The starting design is a helical minibinder of 90 residues, set against the HipA N-terminal subdomain 1 domain-containing protein of Methyloceanibacter stevinii.

Target sequence: MTHEYELHHRETGPLGENDEYWTLVVPDHGVPYVRHQRSWGNPYRGEVKQDPPRDTPVVDFLEGQSFGPVYDALLKRLRELDLGPGA

Starting design: MSEELRKKIERTISALKNPSVSMKEAGSLIKGMSDSDLEALATEVEKEIDESIDEATYALVGRLVFIMAASPSNRPLMRRILRAYKRKRQ

This is the structural model for those sequences.
């Protein structure tokens, strides 16, 4: 069983044709990671393409980052999960 | 360190390394730890990191940091573990 939690979604491009999703993935057994997925389209041609997802273990994400909307959302989700000792 | 605390830390590290122990089960072991217990745990985890970052130690560090990140009061200790992790990864 694997639990997934949306962290952040960003639309860019003049027609909203570029989408980015960040998802916290928490397997029951294993290390949690942040999945980053990007898609983009050519709405004039009706094309949509997706990158392969990029998975960054939470340990590596936190080591490399201490700000931003994905970081803020990650910390908020971690507090909601209430897995560890309190304040 | 008391023998009771040593055994608790050893059980917790073993649980964090064990793929059959869920994140919720591992978190329950850590919820019962005082600040001084967590300090002792972090010291032992740093020793594990310094020996090697094999698959089991990677799981230990990844799950522990994930559990600790929720609490601002644990953040300095979490960052201490992350620094040890970064040094060994380089």
């Amino acid at each position: 069983m694997t639990h997934e939690y949306e962290l952040h979604h960003r639309e860019t491009g003049p027609l909203g044709e570029n989408d980015e999703y960040w998802t916290l993935v928490v397997p029951d057994h294993g290390v949690p990671y942040v999945r980053h997925q990007r898609s983009w389209g050519n709405p004039y041609r009706g094309e949509v393409k997706q990158d392969p997802p990029r998975d960054t273990p939470v340990v590596d994400f936190l080591e490399g980052q201490s700000f931003g909307p994905v970081y803020d959302a990650l910390l908020k989700r971690l507090r909601e999960l209430d897995l560890g000792p309190g304040a | 360190m008391s023998e009771e605390l040593r055994k608790k830390i050893e059980r917790t590290i073993s649980a964090l390394k064990n793929p059959s122990v869920s994140m919720k089960e591992a978190g329950s072991l850590i919820k019962g730890m005082s600040d001084s217990d967590l300090e002792a745990l972090a010291t032992e985890v740093e020793k594990e990191i310094d020996e090697s970052i094999d698959e089991a130690t990677y799981a230990l560090v990844g799950r522990l940091v994930f559990i600790m990140a929720a609490s601002p009061s644990n953040r300095p200790l979490m960052r201490r573990i992350l620094r040890a992790y970064k040094r060994k990864r380089q």

The binder's fourth helix rests on a hydrophobic patch that includes target Val58, Leu78 and Leu83. Its fifth helix faces the acidic target residues Asp60 and Glu63, while its second helix and nearby loops meet the target loops around His29 and Pro85.

Every structure and effect here is a model's prediction, plausible but untested by experiment. Each step mutates the current lead, the best binder so far.

## Step 1: Positions 21, 28 and 86

Val21 goes to Ala, Ser28 to Ile and Lys86 to Glu. Val21 grazes target Asp28 and His29, Ser28 grazes target Leu83, and Lys86 forms a salt bridge with target Glu63.

Predicted affinity falls, and the model cannot place the variant reliably. Putting one acid opposite another is a plausible cause, though the other mutations may contribute.

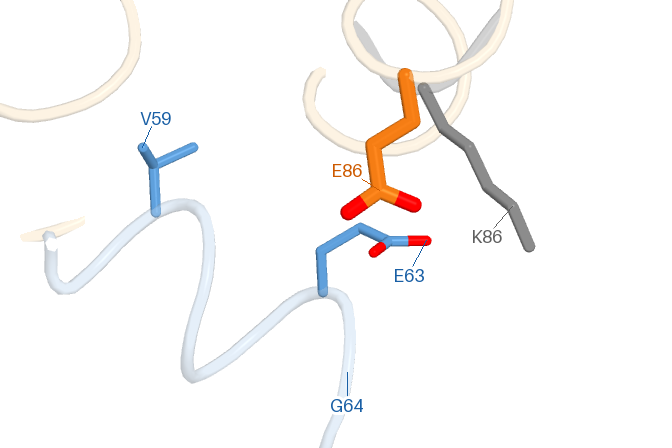
Lys86 to Glu, overlaid on the earlier pose near target Val59, Glu63 and Gly64, with the old side chain gray, the new one orange and the target blue. Throughout, dashed lines are the polar contacts of just the one model drawn; the description keeps to bonds found in a majority of the models.

## Step 2: Positions 30, 59 and 75

Ile30 goes to Gln, Ala59 to Pro and Arg75 to Lys. Ile30 rests on target Pro85, Ala59 brushes target Val31, and Arg75 sits near the similarly charged target Arg79.

The modelled complex is far less stable, with no dependable pose. Proline may disrupt the fourth helix, and glutamine makes a greasy contact polar.

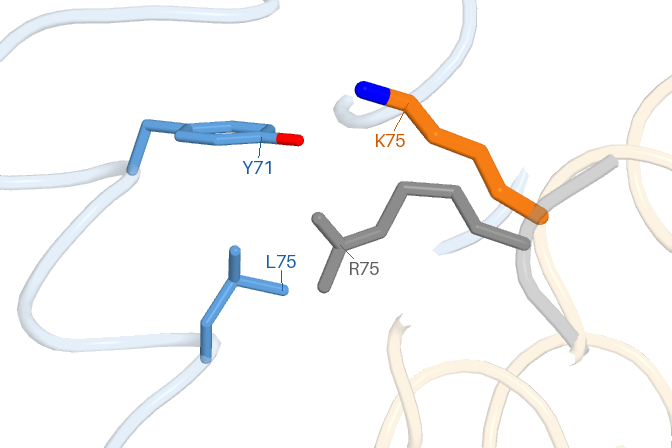
Arg75 to Lys, with target Tyr71 and Leu75.

## Step 3: Positions 31, 66 and 79

Lys31 goes to Arg, Phe66 to Ile and Arg79 to Met. Lys31 pairs with target Asp82, Phe66 spreads across the hydrophobic patch, and the binder's Arg79 skims target Leu62, Ser66 and Tyr71.

The combination hurts predicted binding. Without a trustworthy pose, the contacts cannot say why.

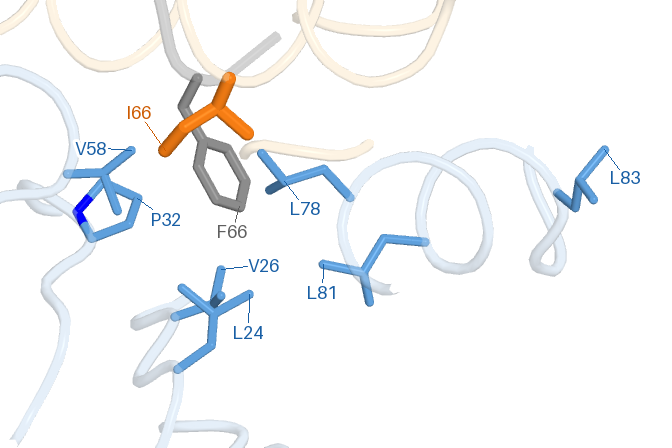
Phe66 to Ile, among target Leu24, Val26, Pro32, Val58, Leu78, Leu81 and Leu83.

## Step 4: Position 65

Val65, in light contact with target Leu62, goes to Leu.

Computed affinity drops sharply, and the pose becomes uncertain. This mutation acts alone, suggesting little room for a longer side chain here.

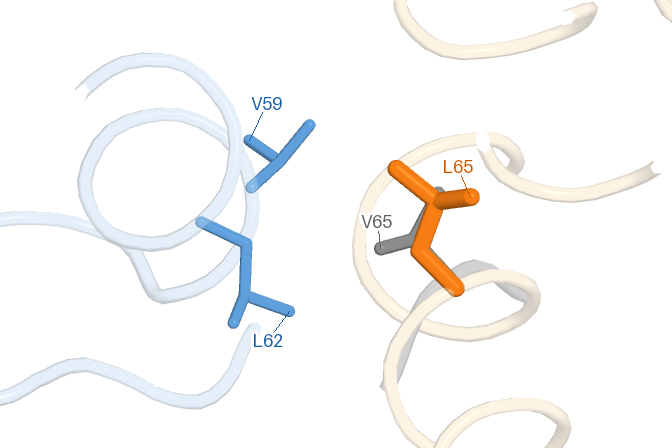
Val65 to Leu, overlaid on the earlier pose near target Val59 and Leu62.

## Step 5: Positions 21 and 66

Val21, beside target Asp28 and His29, goes to Phe. Phe66, on the hydrophobic patch, goes to Tyr.

The complex is predicted to be less stable, and no clear pose emerges. Both mutations add bulk, and tyrosine's hydroxyl may be hard to satisfy among hydrocarbon side chains.

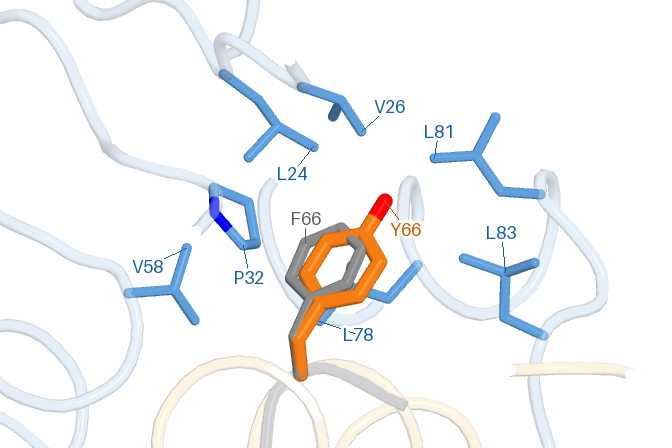
Phe66 to Tyr, with the target patch around Val26, Pro32, Val58 and Leu78.

## Step 6: Position 66

Phe66 goes to Val. The ring touches target Leu24, Val26, Pro32, Val58, Leu78, Leu81 and Leu83.

This helps predicted binding, and the variant becomes the current lead. Val66 keeps only target Pro32 and Val58, but Tyr58 gains a hydrogen bond to target Asp60 and Pro72 settles against target Arg79. A smaller side chain probably lets the binder seat better overall. The similar isoleucine came with other mutations, so its own effect is unknown.

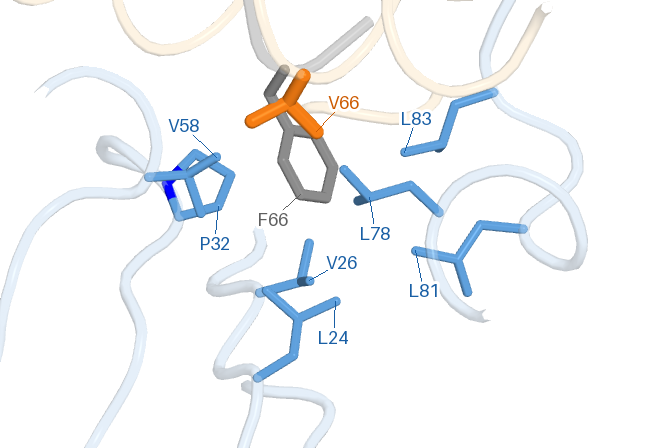
Phe66 to Val, with the target patch around Pro32, Val58, Leu78 and Leu83.

## Step 7: Positions 27, 30 and 63

Gly27 goes to Ala, Ile30 to Val and Arg63 to Asn. Gly27 scarcely reaches target Leu83, Ile30 meets target Pro85, and Arg63 lies against target Gly30 and Val31.

Predicted affinity rises, and all three carry forward. Ala27 packs against target Leu83 as Ile67 loses that contact, Val30 keeps target Pro85, and Asn63 only brushes target Val31. Backbone hydrogen bonds now join Pro19 to target Gly30, Ser20 (replacing Pro19) to target His29, and Gly32 to target Pro85. Trimming two side chains may let the backbones approach.

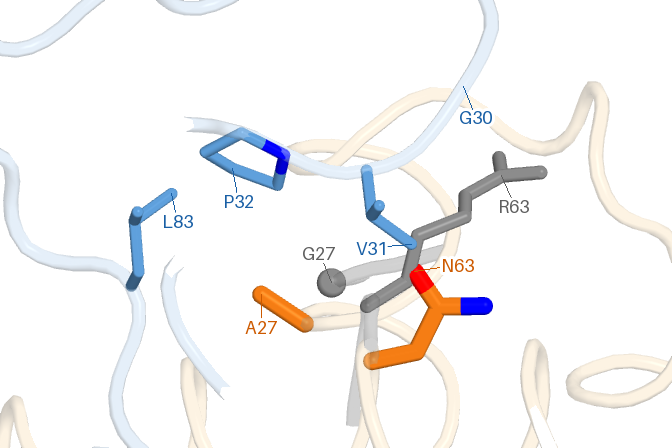
Arg63 to Asn and Gly27 to Ala, with target Gly30, Val31, Pro32 and Leu83.

## Step 8: Positions 22 and 23

Ser22, at the edge of target Asp28, goes to Asp. Met23, nestled against target Val26, Pro32 and Leu83, goes to Lys.

The computed complex is much less stable. Asp22 finds no lasting partner, and Lys23 trades the packing for a hydrogen bond to target Gly30's backbone. Val30 and Gly32 lose target Pro85. New polar contacts elsewhere apparently cannot make up for these losses.

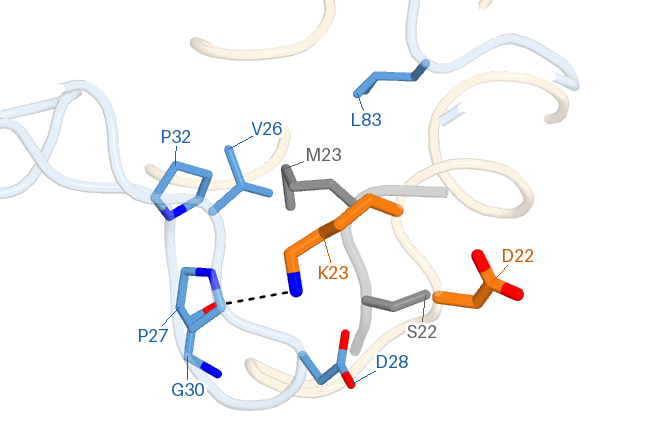
Met23 to Lys and Ser22 to Asp, with target Val26, Asp28, Gly30, Pro32 and Leu83.

## Step 9: Positions 19, 70 and 82

Pro19 goes to Val, Ala70 to Ser and Leu82 to Tyr. Pro19 bonds to target Gly30's backbone, Ala70 touches target Leu78 and Leu83, and Leu82 leans on target Leu62 and Glu63.

These badly hurt predicted binding and leave the pose unresolved. Serine may be too polar for its leucine neighbours, or tyrosine too large.

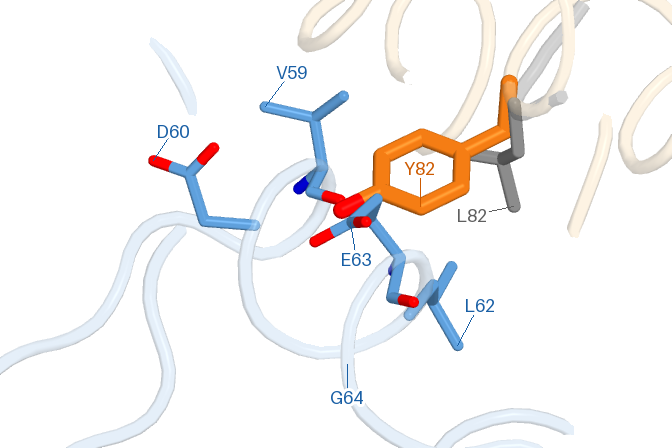
Leu82 to Tyr, overlaid on the earlier pose near target Val59, Leu62 and Glu63.

## Step 10: Positions 20, 38 and 53

Ser20 goes to Lys, Leu38 to Ile and Ile53 to Leu. Ser20 makes a backbone hydrogen bond with target His29, Leu38 touches target Pro85, and Ile53 has no regular target partner.

Modelled affinity increases, giving a new lead. Lys20 keeps the bond and also packs against target His29, a possible source of the gain. Ile38 retains target Pro85, and Leu53 stays clear. Lys31 gains a bond to target Asp82's backbone, while Met23 leaves target Leu83.

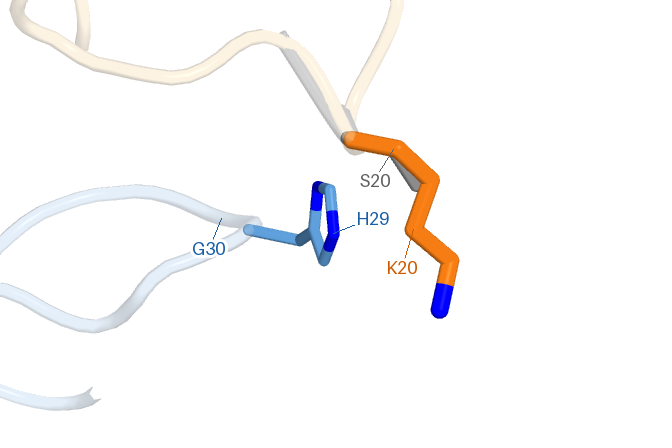
Ser20 to Lys, with target His29 and Gly30.

## Step 11: Positions 20, 30 and 58

Lys20 goes to Asn, Val30 to Ile and Tyr58 to Asp. They touch target His29, Pro85, and Val59 and Asp60, respectively.

Predicted stability falls steeply. Asn20 still touches target His29 but loses the hydrogen bond, while Ile30 and Asp58 hold no steady contacts. Lys31 and Tyr85 lose hydrogen bonds too. Target Asp60 probably repels the new aspartate, although no mutation is tested separately.

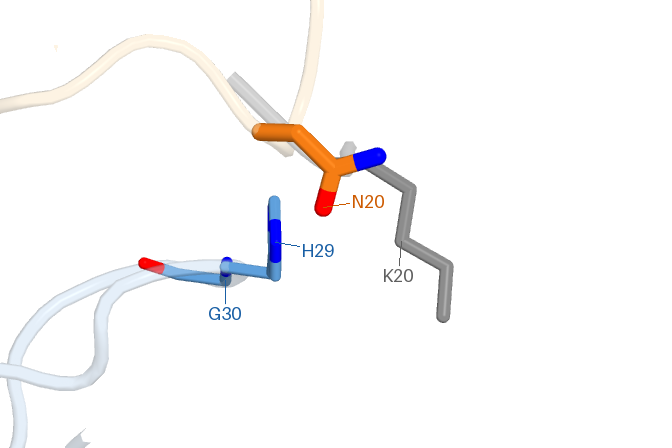
Lys20 to Asn, with target His29 and Gly30.

## Step 12: Positions 8 and 89

Lys8, away from the interface, goes to Arg. Arg89, salt-bridged to target Asp60 and Glu63, goes to Lys.

The pair helps computed binding and joins the current lead. Arg8 remains out of contact, and Lys89 pairs only with target Asp60. Val21 takes over Pro19's bond to target Gly30, and Met23 leaves target Val26. These contacts do not explain the gain.

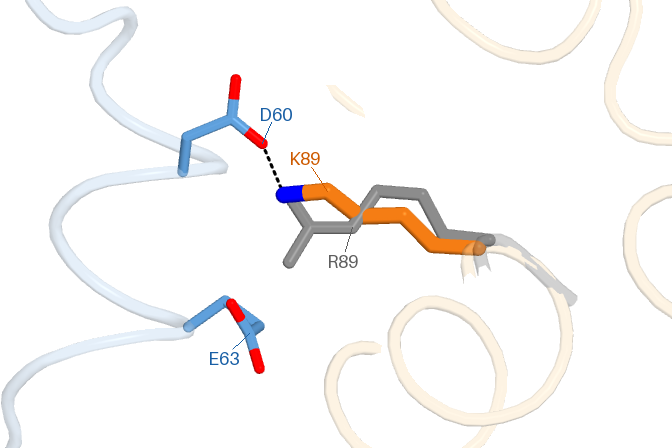
Arg89 to Lys, with target Asp60 and Glu63.

## Step 13: Positions 67, 69 and 86

Ile67 goes to Val, Ala69 to Asn and Lys86 to Tyr. Ile67 skims target Leu83 through Pro85, Ala69 grazes target Leu62, Leu75 and Leu78, and Lys86 lies against target Glu63.

Predicted affinity is far lower, with no reliable placement. Asparagine may suit the leucines poorly, and tyrosine removes a positive charge beside an acid.

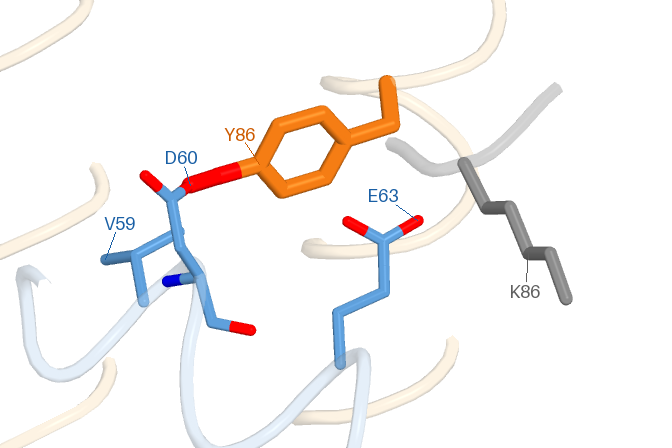
Lys86 to Tyr, with target Val59, Asp60 and Glu63.

## Step 14: Position 69

Ala69, lightly touching those same target leucines, goes to Pro.

The modelled complex is far less stable and its pose is in doubt. Proline cannot donate a backbone hydrogen bond, so it probably distorts the helix that meets the patch.

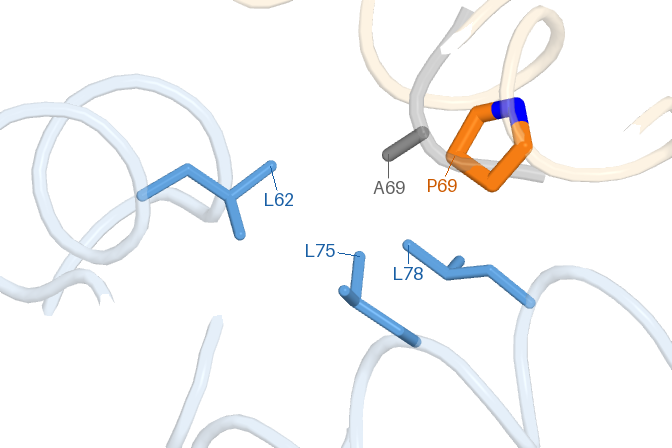
Ala69 to Pro, with target Leu62, Leu75 and Leu78.

## Step 15: Positions 74 and 82

Asn74, just touching target Pro85, goes to Ser. Leu82, against target Leu62 and Glu63, goes to Phe.

This greatly hurts predicted binding, leaving no convincing pose. Together with step 9, it suggests that rings fit poorly at binder position 82, though neither ring is tested alone.

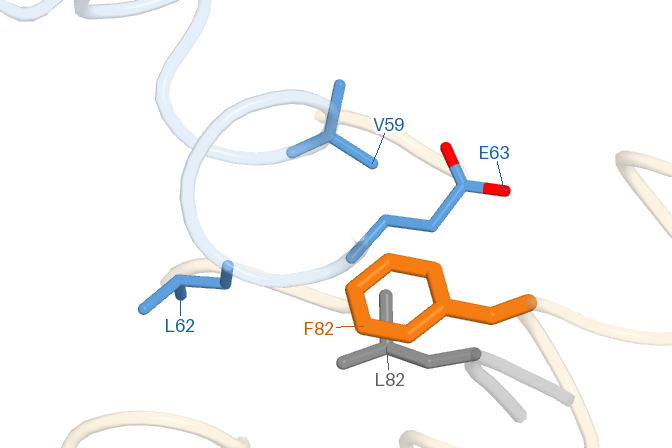
Leu82 to Phe, with target Val59, Leu62 and Glu63.

## Step 16: Positions 58, 67 and 72

Tyr58 goes to Phe, Ile67 to Asp and Pro72 to Ala. Tyr58 touches target Val59 and bonds to target Asp60, Ile67 borders target Leu83, and Pro72 meets target Arg79.

Computed affinity plunges, and the pose is unsettled. Phenylalanine lacks the bonding hydroxyl, and aspartate brings charge near a hydrophobic surface. Either could matter.

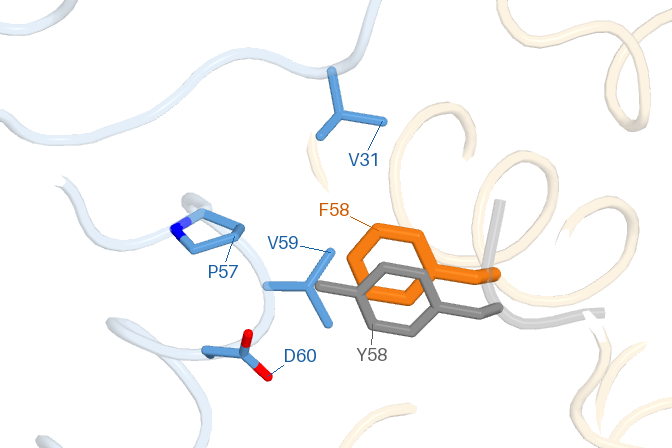
Tyr58 to Phe, with target Val31, Pro57, Val59 and Asp60.

## Step 17: Position 27

Ala27, packed against target Leu83, goes back to Gly.

The complex is predicted to be less stable. Gly27 hardly reaches target Leu83, and Val66 loses target Leu78, although Met23 regains target Val26. This reversal isolates alanine's value: its methyl group probably fills a small gap and steadies the helix.

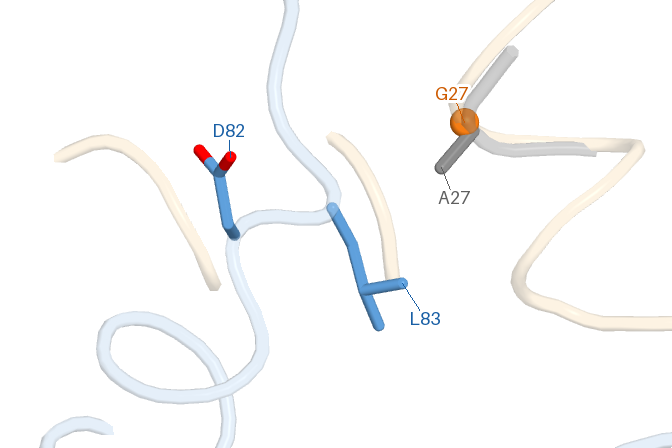
Ala27 to Gly, with target Asp82 and Leu83.

## Step 18: Positions 61 and 75

Val61, grazing target Val59, goes to Leu. Arg75, resting on target Leu75, goes to Lys.

The pair neither clearly helps nor hurts predicted binding, so the current lead stays. Leu61 packs against target Val59, and Lys75 shifts to target Tyr71. Both conservative swaps seem tolerated, unless their effects cancel.

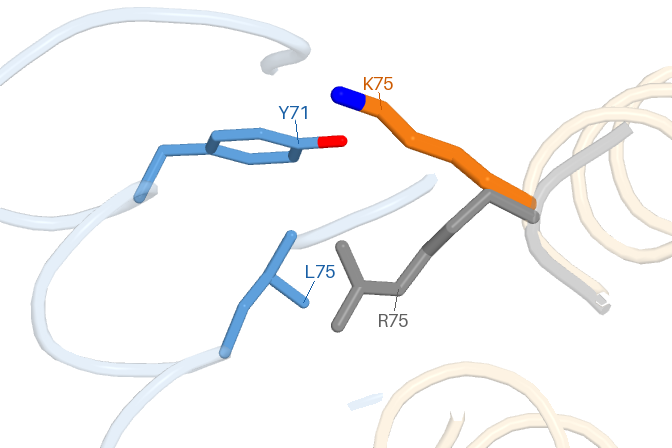
Arg75 to Lys, with target Tyr71 and Leu75.

## What this target wants

The best design comes from step 12. It has a confidently modelled interface and is predicted to bind far better than the start. It carries Lys8 to Arg, Ser20 to Lys, Gly27 to Ala, Ile30 to Val, Leu38 to Ile, Ile53 to Leu, Arg63 to Asn, Phe66 to Val and Arg89 to Lys.

Final design: MSEELRKRIERTISALKNPKVSMKEAASLVKGMSDSDIEALATEVEKEIDESLDEATYALVGNLVVIMAASPSNRPLMRRILRAYKRKKQ

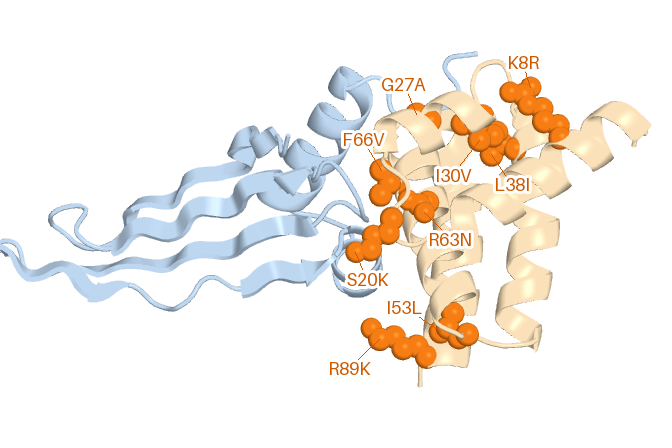
The final complex, with the target pale blue, the binder pale orange and side chains that differ from the start as orange spheres.

The predictions favor compact hydrophobic residues on the patch formed by target Pro32, Val58, Leu78 and Leu83: Ala27, Val66 and Ala70, with Met23 alongside and Val65 against target Val59. Single mutations directly support Ala27, Val65 and Val66.

At the target's loops, they favor Lys20 and Val21 making backbone bonds with target His29 and Gly30. Val30, Gly32 and Ile38 surround target Pro85, and Lys31 pairs with target Asp82. The acidic target helix suits hydrogen bond donors and positive charge: Tyr58, Tyr85 and Lys89 at target Asp60, and Lys86 at target Glu63, with Leu82 packed beside it.

The predictions disfavor proline in the fourth helix, leucine at binder position 65 and phenylalanine at 66. With less certainty, since the mutations come in groups, they also disfavor rings at 82, polar groups on the hydrophobic patch, and acids facing the target's own.